# Point mutations in a minibinder against an isochorismatase-like domain-containing protein

A helical tryptophan was the most distinctive residue of the site on the target, an isochorismatase-like domain-containing protein. The site also included an arginine, acidic and polar loop residues, and an alanine- and leucine-rich helix near the C terminus. All structures and binding effects described here came from computation, with no experimental measurement.

Target sequence: MRQVLLIVDVQSTFSPPEWLVDGLRRLSANIPTIASVELHDEQVTPFERQLGWHPAAEDESLVEADQVFVKHGYGQSAEAIEYIRQLGVERVLVCGLQTETCVLAAGFALFDAGLMPTLVTDMTIGSSLDRSGKLGTDLWKHHFRQVTTSAQVLAELAGRE

Starting design, 87 residues: GARALEDLLQAIQILFDRIEGLAAEPDPDKEQIQQSIDDMRDFVQLFKTRARAYLKDNPEDIAYYLAQMAKVASDEDEVDAIEKKIN

Predicted structure:
Amino acid sequence: MRQVLLIVDVQSTFSPPEWLVDGLRRLSANIPTIASVELHDEQVTPFERQLGWHPAAEDESLVEADQVFVKHGYGQSAEAIEYIRQLGVERVLVCGLQTETCVLAAGFALFDAGLMPTLVTDMTIGSSLDRSGKLGTDLWKHHFRQVTTSAQVLAELAGRE
Amino acid sequence: GARALEDLLQAIQILFDRIEGLAAEPDPDKEQIQQSIDDMRDFVQLFKTRARAYLKDNPEDIAYYLAQMAKVASDEDEVDAIEKKIN
Repeated sequence: MRQVLLIVDVQSTFSPPEWLVDGLRRLSANIPTIASVELHDEQVTPFERQLGWHPAAEDESLVEADQVFVKHGYGQSAEAIEYIRQLGVERVLVCGLQTETCVLAAGFALFDAGLMPTLVTDMTIGSSLDRSGKLGTDLWKHHFRQVTTSAQVLAELAGRE
Repeated sequence: GARALEDLLQAIQILFDRIEGLAAEPDPDKEQIQQSIDDMRDFVQLFKTRARAYLKDNPEDIAYYLAQMAKVASDEDEVDAIEKKIN
């Protein structure tokens, strides 16, 4: 199956657990990989005015990727979506932080572009609202249906010739 | 092939690290932990089956895969302890 891994916002700002970072490094070594990094720019997305808080203005992806796209809000950049569309993949594996926020937002953008967004349910973590990611996973199943796990993806790769 | 065996070992390691990480949470999610335990056991059995078949034709790799099986067995012992604790 032609597929790409999209790692959403796995960066120091969001304090991802070590098992998630290490797991994504293992998974990404086997699949073409793109990452998004959220950086604060109050002029683009006024987090401070709206929430009294903002993400870091400087940060980087903790997982190496073939391409890294900066975003300033919840949604994936138009450039990231167009890059993925041009790859001609059958699905986009989506992982990272946070399951019911930027991850879910990526799902909607990818769905609207016809890119078969598929959540990697064991490689995502929710916000303080629900760290387990169950809330975001339930929303993902409701809207997009397509889910998998990192182990299932690796097993499918292991079975291919 | 050897690549397929390494992919299975990576899956097992991801599952093990996730189980340990989830179990260390202040309020562990028993359902997610149990699901990962069940998945890990399935992939360990798949790995053993495929490694046995591979080593029949590639006996020079026996020492390496015996070491990997020993590490996996140790990880399974830790998982068994976690499962008992959450149940």

Helix 1 of the binder made most of the initial contacts, and helix 2 made the rest. Each mutant was compared with the working design, meaning the best sequence up to that point.

## Q32Y

Of the starting design and the Q32Y mutant, the better predicted binder was by far the starting design. Q32, on binder helix 2, had hydrogen-bonded to the backbone of target S132. The mutant could not be placed reliably on the target, so its contacts were unknown. A bulky ring plausibly could not reproduce the geometry of the amide's bond.

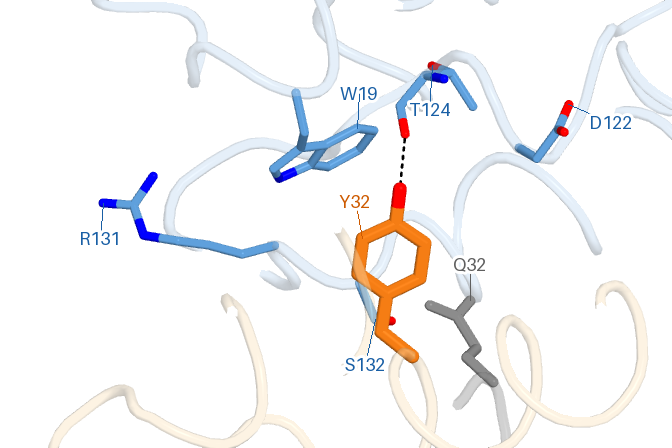
Q32Y near target W19, D122, R131 and S132, with the old side chain in gray, the new one in orange and target residues in blue. Here and below, any dashes link polar atoms that lie close in one sampled model; a bond that most other predictions lack is treated as absent in the text.

## R18H

With R18H, predicted binding deteriorated sharply. R18, on binder helix 1, had rested against target W19 and D122 and hydrogen-bonded to the D122 backbone. No dependable bound arrangement emerged for the mutant. Histidine was probably too short to lie along the tryptophan and also reach the loop.

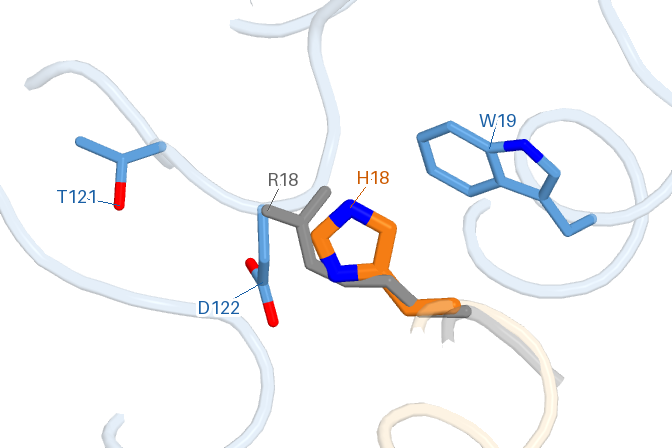
R18H beside target W19, T121 and D122.

## A4L

Computed affinity decreased greatly following A4L. Both alanine and leucine at this position, early in binder helix 1, touched target A158, so the contacts did not explain the loss. One possibility was that the helices approached too closely to accommodate a larger side chain comfortably.

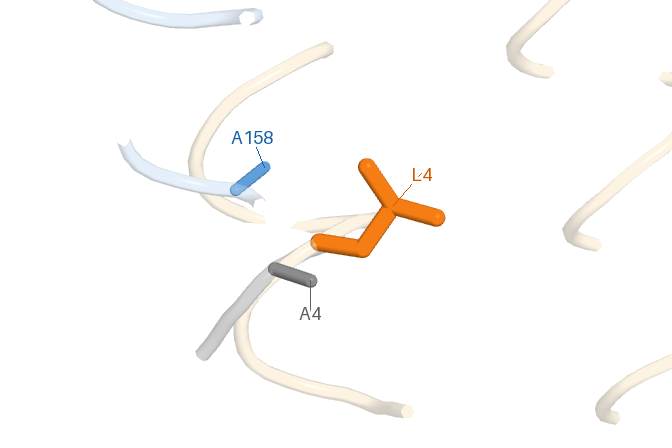
A4L opposite target A158.

## F43L

The F43L mutant looked about even with the working design in the predictions and was not kept. On binder helix 2, F43 had contacted target A151 and A155. Leucine reached only A151, and binder L15 lost its own contact with that residue. The lost packing appeared to contribute little.

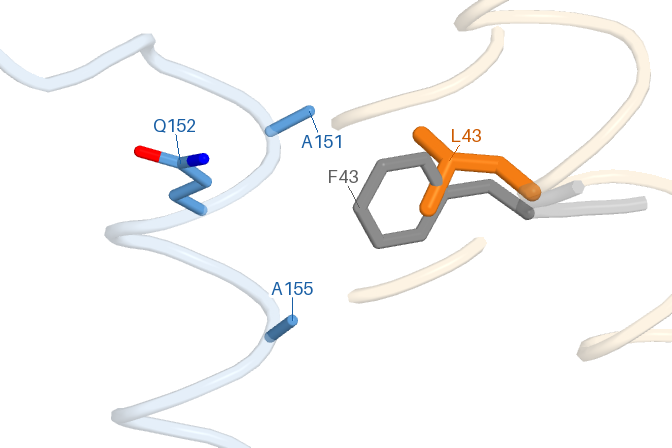
F43L with target A151, Q152 and A155.

## I14N

With I14N in place, the binder was predicted to hold the target far more loosely. I14, on helix 1, had nestled among target G23, R26, M123 and S150, whereas the mutant's position on the target was uncertain. The likely cause was that a polar amide is costly to bury in a hollow suited to a hydrocarbon side chain.

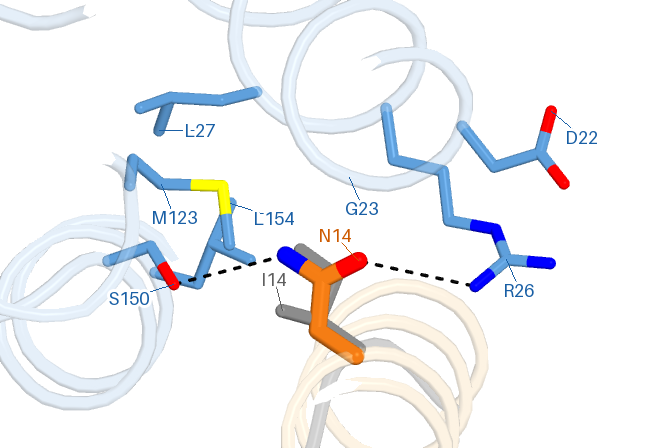
I14N among target G23, R26, L27, M123 and S150.

## Q10D

Between the working design and the Q10D mutant, the better modelled binder was the mutant. Q10, on binder helix 1, had touched target R26 and hydrogen-bonded to it. Aspartate formed a salt bridge with the same arginine, and pairing opposite charges probably accounted for the gain. Q10D was carried forward as the working design.

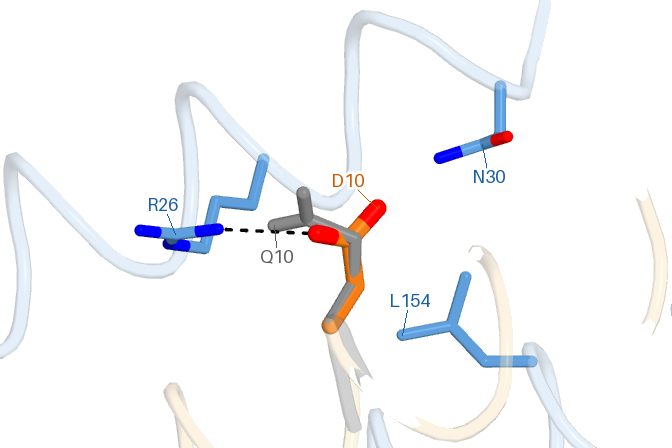
Q10D with target R26, N30 and L154.

## Q32L

Relative to the Q10D working design, predicted binding deteriorated with Q32L. The binder's glutamine had both touched target S132 and hydrogen-bonded to its backbone, while leucine made no lasting target contact. Although similar in size, leucine has no polar side-chain group, which pointed to the hydrogen bond as the useful feature.

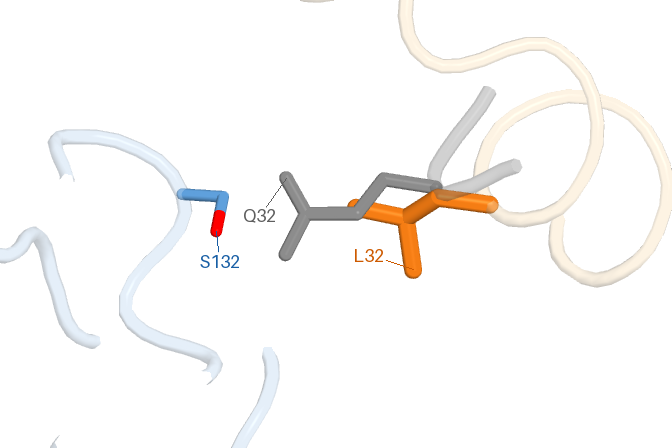
Q32L near target S132.

## E25S

Modelled affinity fell after E25S. E25, in a binder loop, had only grazed target R131, and serine had no persistent partner on the target. Such marginal contact hardly explained the decline, although glutamate may have attracted the arginine electrostatically from a distance.

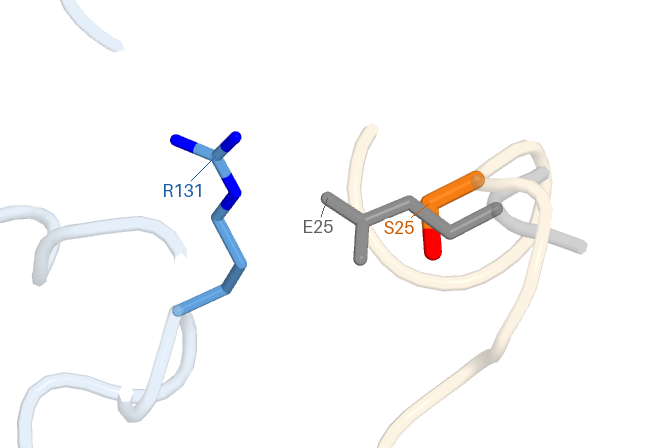
E25S near target R131.

## R18L

The R18L mutant looked like a large step backward in predicted binding. Leucine still lay against target W19 but lost both the packing and the backbone hydrogen bond at D122. Binder I14 also parted from target M123, and binder Q32 lost its bond and contact with S132. Covering the tryptophan was thus apparently insufficient, and arginine may have helped seat the binder against the target's loops.

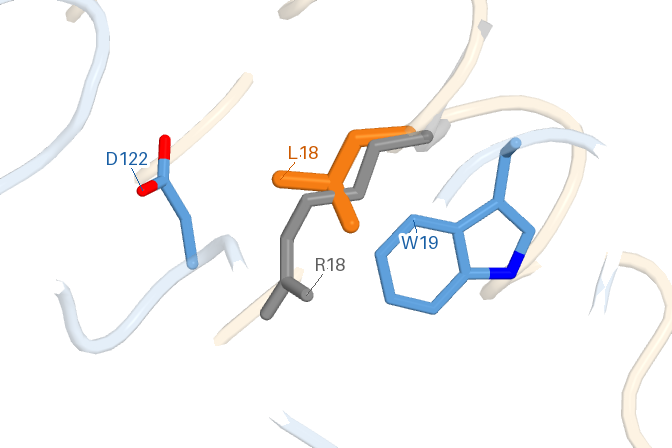
R18L beside target W19 and D122.

## R18Q

Once R18Q was introduced, the binder was expected to bind much more weakly. No trustworthy complex was obtained to compare with arginine's contacts at target W19 and D122. Glutamine can donate hydrogen bonds but is shorter and neutral. Together with histidine and leucine, it suggested that this position depended on arginine's reach and its flat, charged tip.

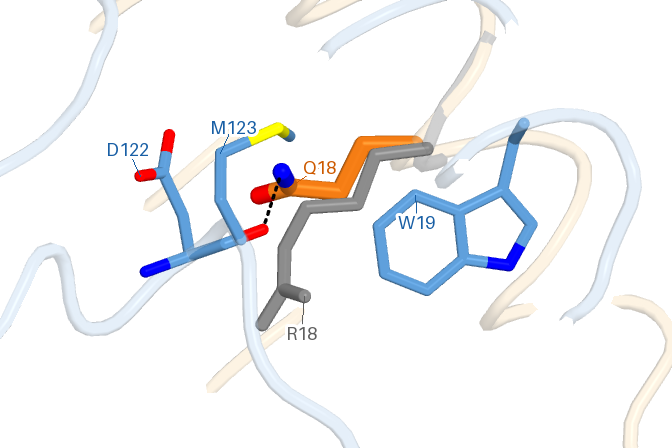
R18Q with target W19, D122 and M123.

## D7I

Of the working design and the D7I mutant, the mutant was the stronger predicted binder. D7, on binder helix 1, had met only target A158, whereas isoleucine spanned L154, L157 and A158. Binder A11 and L15 lost contact with target A151, but replacing a charge with a nonpolar group beside the leucines seemed to outweigh this. The working design became D7I+Q10D.

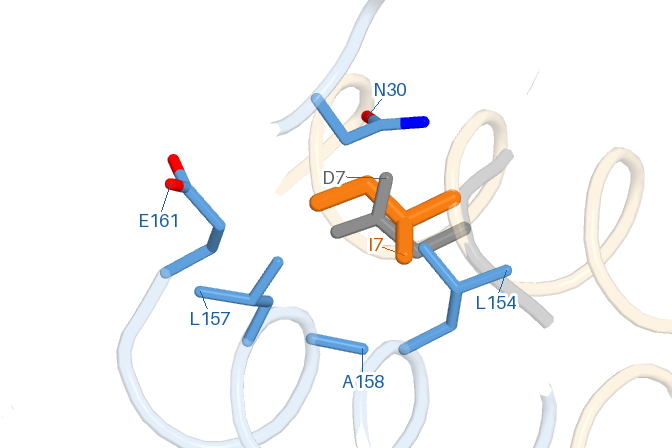
D7I with target N30, L154, L157, A158 and E161.

## Q13A

Computed binding persisted essentially unchanged with Q13A, which was not adopted. Glutamine and alanine at this position on binder helix 1 both lay against target R26, suggesting that the amide added little.

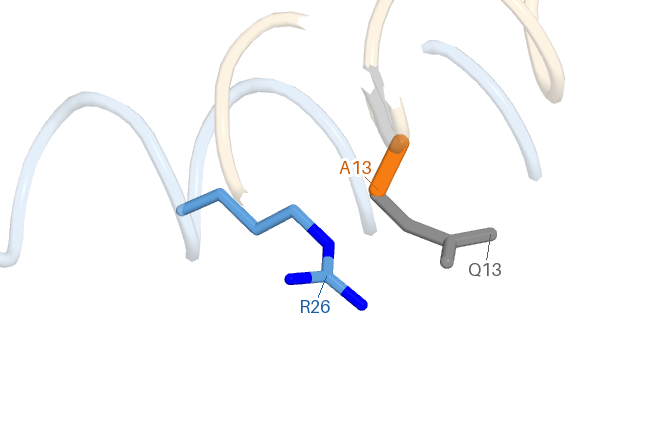
Q13A beside target R26.

## Q32F

Predicted affinity decreased following Q32F. Phenylalanine preserved the binder's contact with target S132 but could not hydrogen-bond to its backbone. As with tyrosine and leucine, the result was consistent with a need for a well-placed amide that bulk could not satisfy.

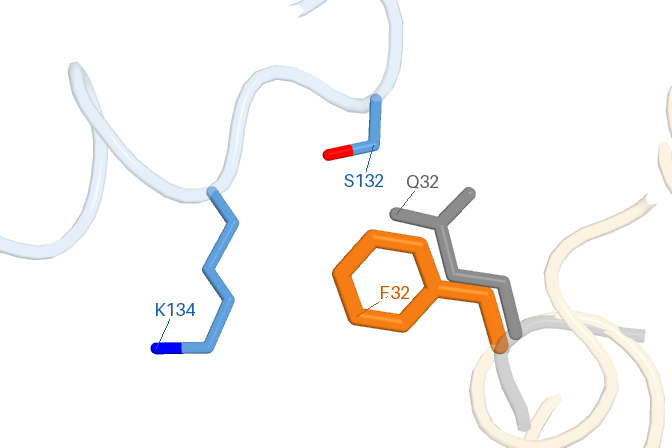
Q32F near target S132 and K134.

## A67E

The A67E mutant looked neither better nor worse in the computation, and the working design stood. Position 67 lay on binder helix 3, where neither alanine nor glutamate steadily engaged the target. The added charge was presumably too remote to matter.

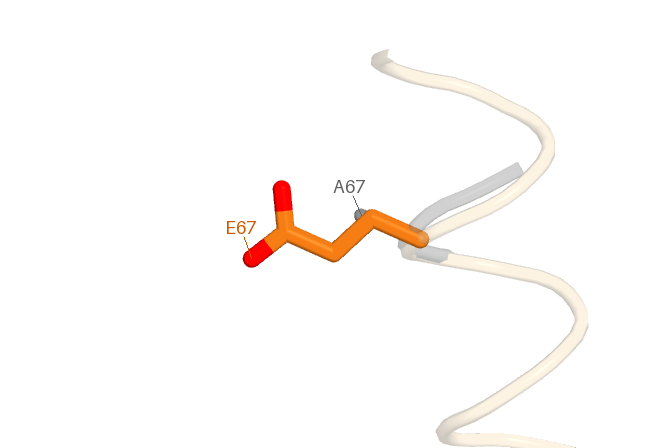
A67E, with no target residue close enough to be drawn.

## F43V

With F43V, the binder was predicted to hold the target more tightly. The ring on helix 2 had contacted target A151 and A155, while valine only brushed A151. Binder I14 exchanged its contact with target S150 for one with L27, and binder D39 came near the like-charged target D122, normally an unfavorable pairing. The local contacts did not explain the gain. Valine, being shorter than both phenylalanine and leucine, may have let the binder settle with better packing around I14. The mutation joined the working design.

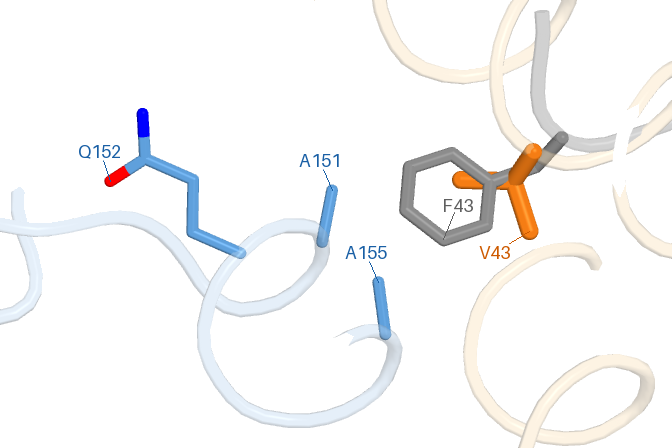
F43V with target A151, Q152 and A155.

## V79I

Between the working design and the V79I mutant, neither was clearly the better predicted binder, and the mutation was not kept. Valine and isoleucine alike stayed clear of the target on binder helix 3, so this conservative change probably left the interface undisturbed.

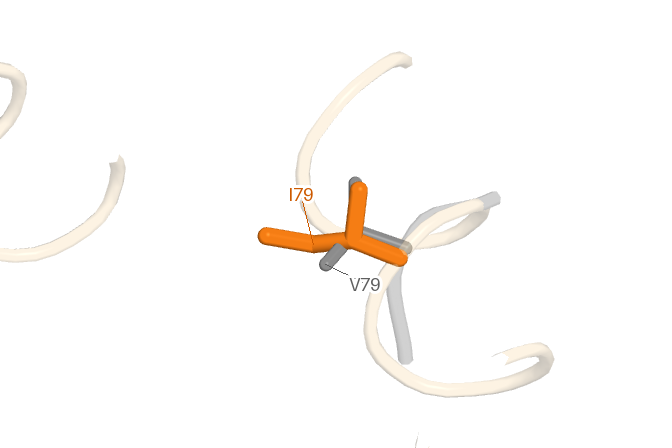
V79I, with no target residue within drawing range.

## D7I+Q10D+F43V

The best design overall was D7I+Q10D+F43V. It was predicted to bind far better than the start, and its interface was modelled with confidence.

Final sequence: GARALEILLDAIQILFDRIEGLAAEPDPDKEQIQQSIDDMRDVVQLFKTRARAYLKDNPEDIAYYLAQMAKVASDEDEVDAIEKKIN

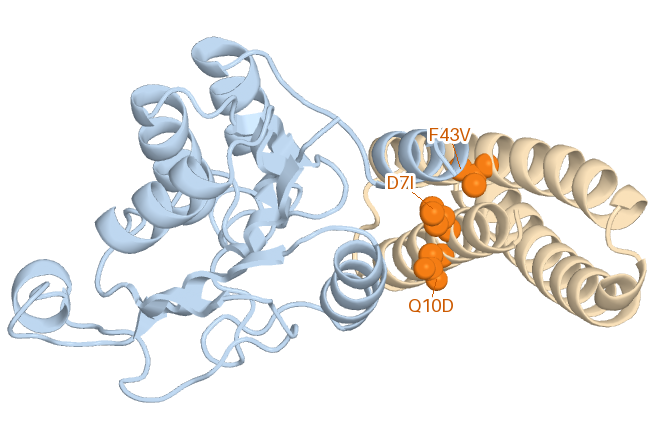
The whole final complex, with the target in pale blue, the binder in pale orange and the side chains of D7I+Q10D+F43V as orange spheres.

The predictions favored an interface carried mainly by binder helix 1. They called for nonpolar side chains at position 7, against target L154, L157 and A158, and at position 14, among target G23, R26, L27 and M123. They also favored aspartate at 10 to pair with target R26, and arginine at 18 to cover target W19 and bond to the D122 backbone. Beyond that helix, they preferred glutamine at 32 for the target S132 backbone, glutamate at 25 near target R131, and a compact valine at 43. Binder positions 13, 67 and 79 tolerated the mutations tried. The changes to avoid, on these predictions, were added bulk at 4, a polar residue at 14, loss of the acid at 25, aliphatic or aromatic residues at 32, and shorter substitutes for R18.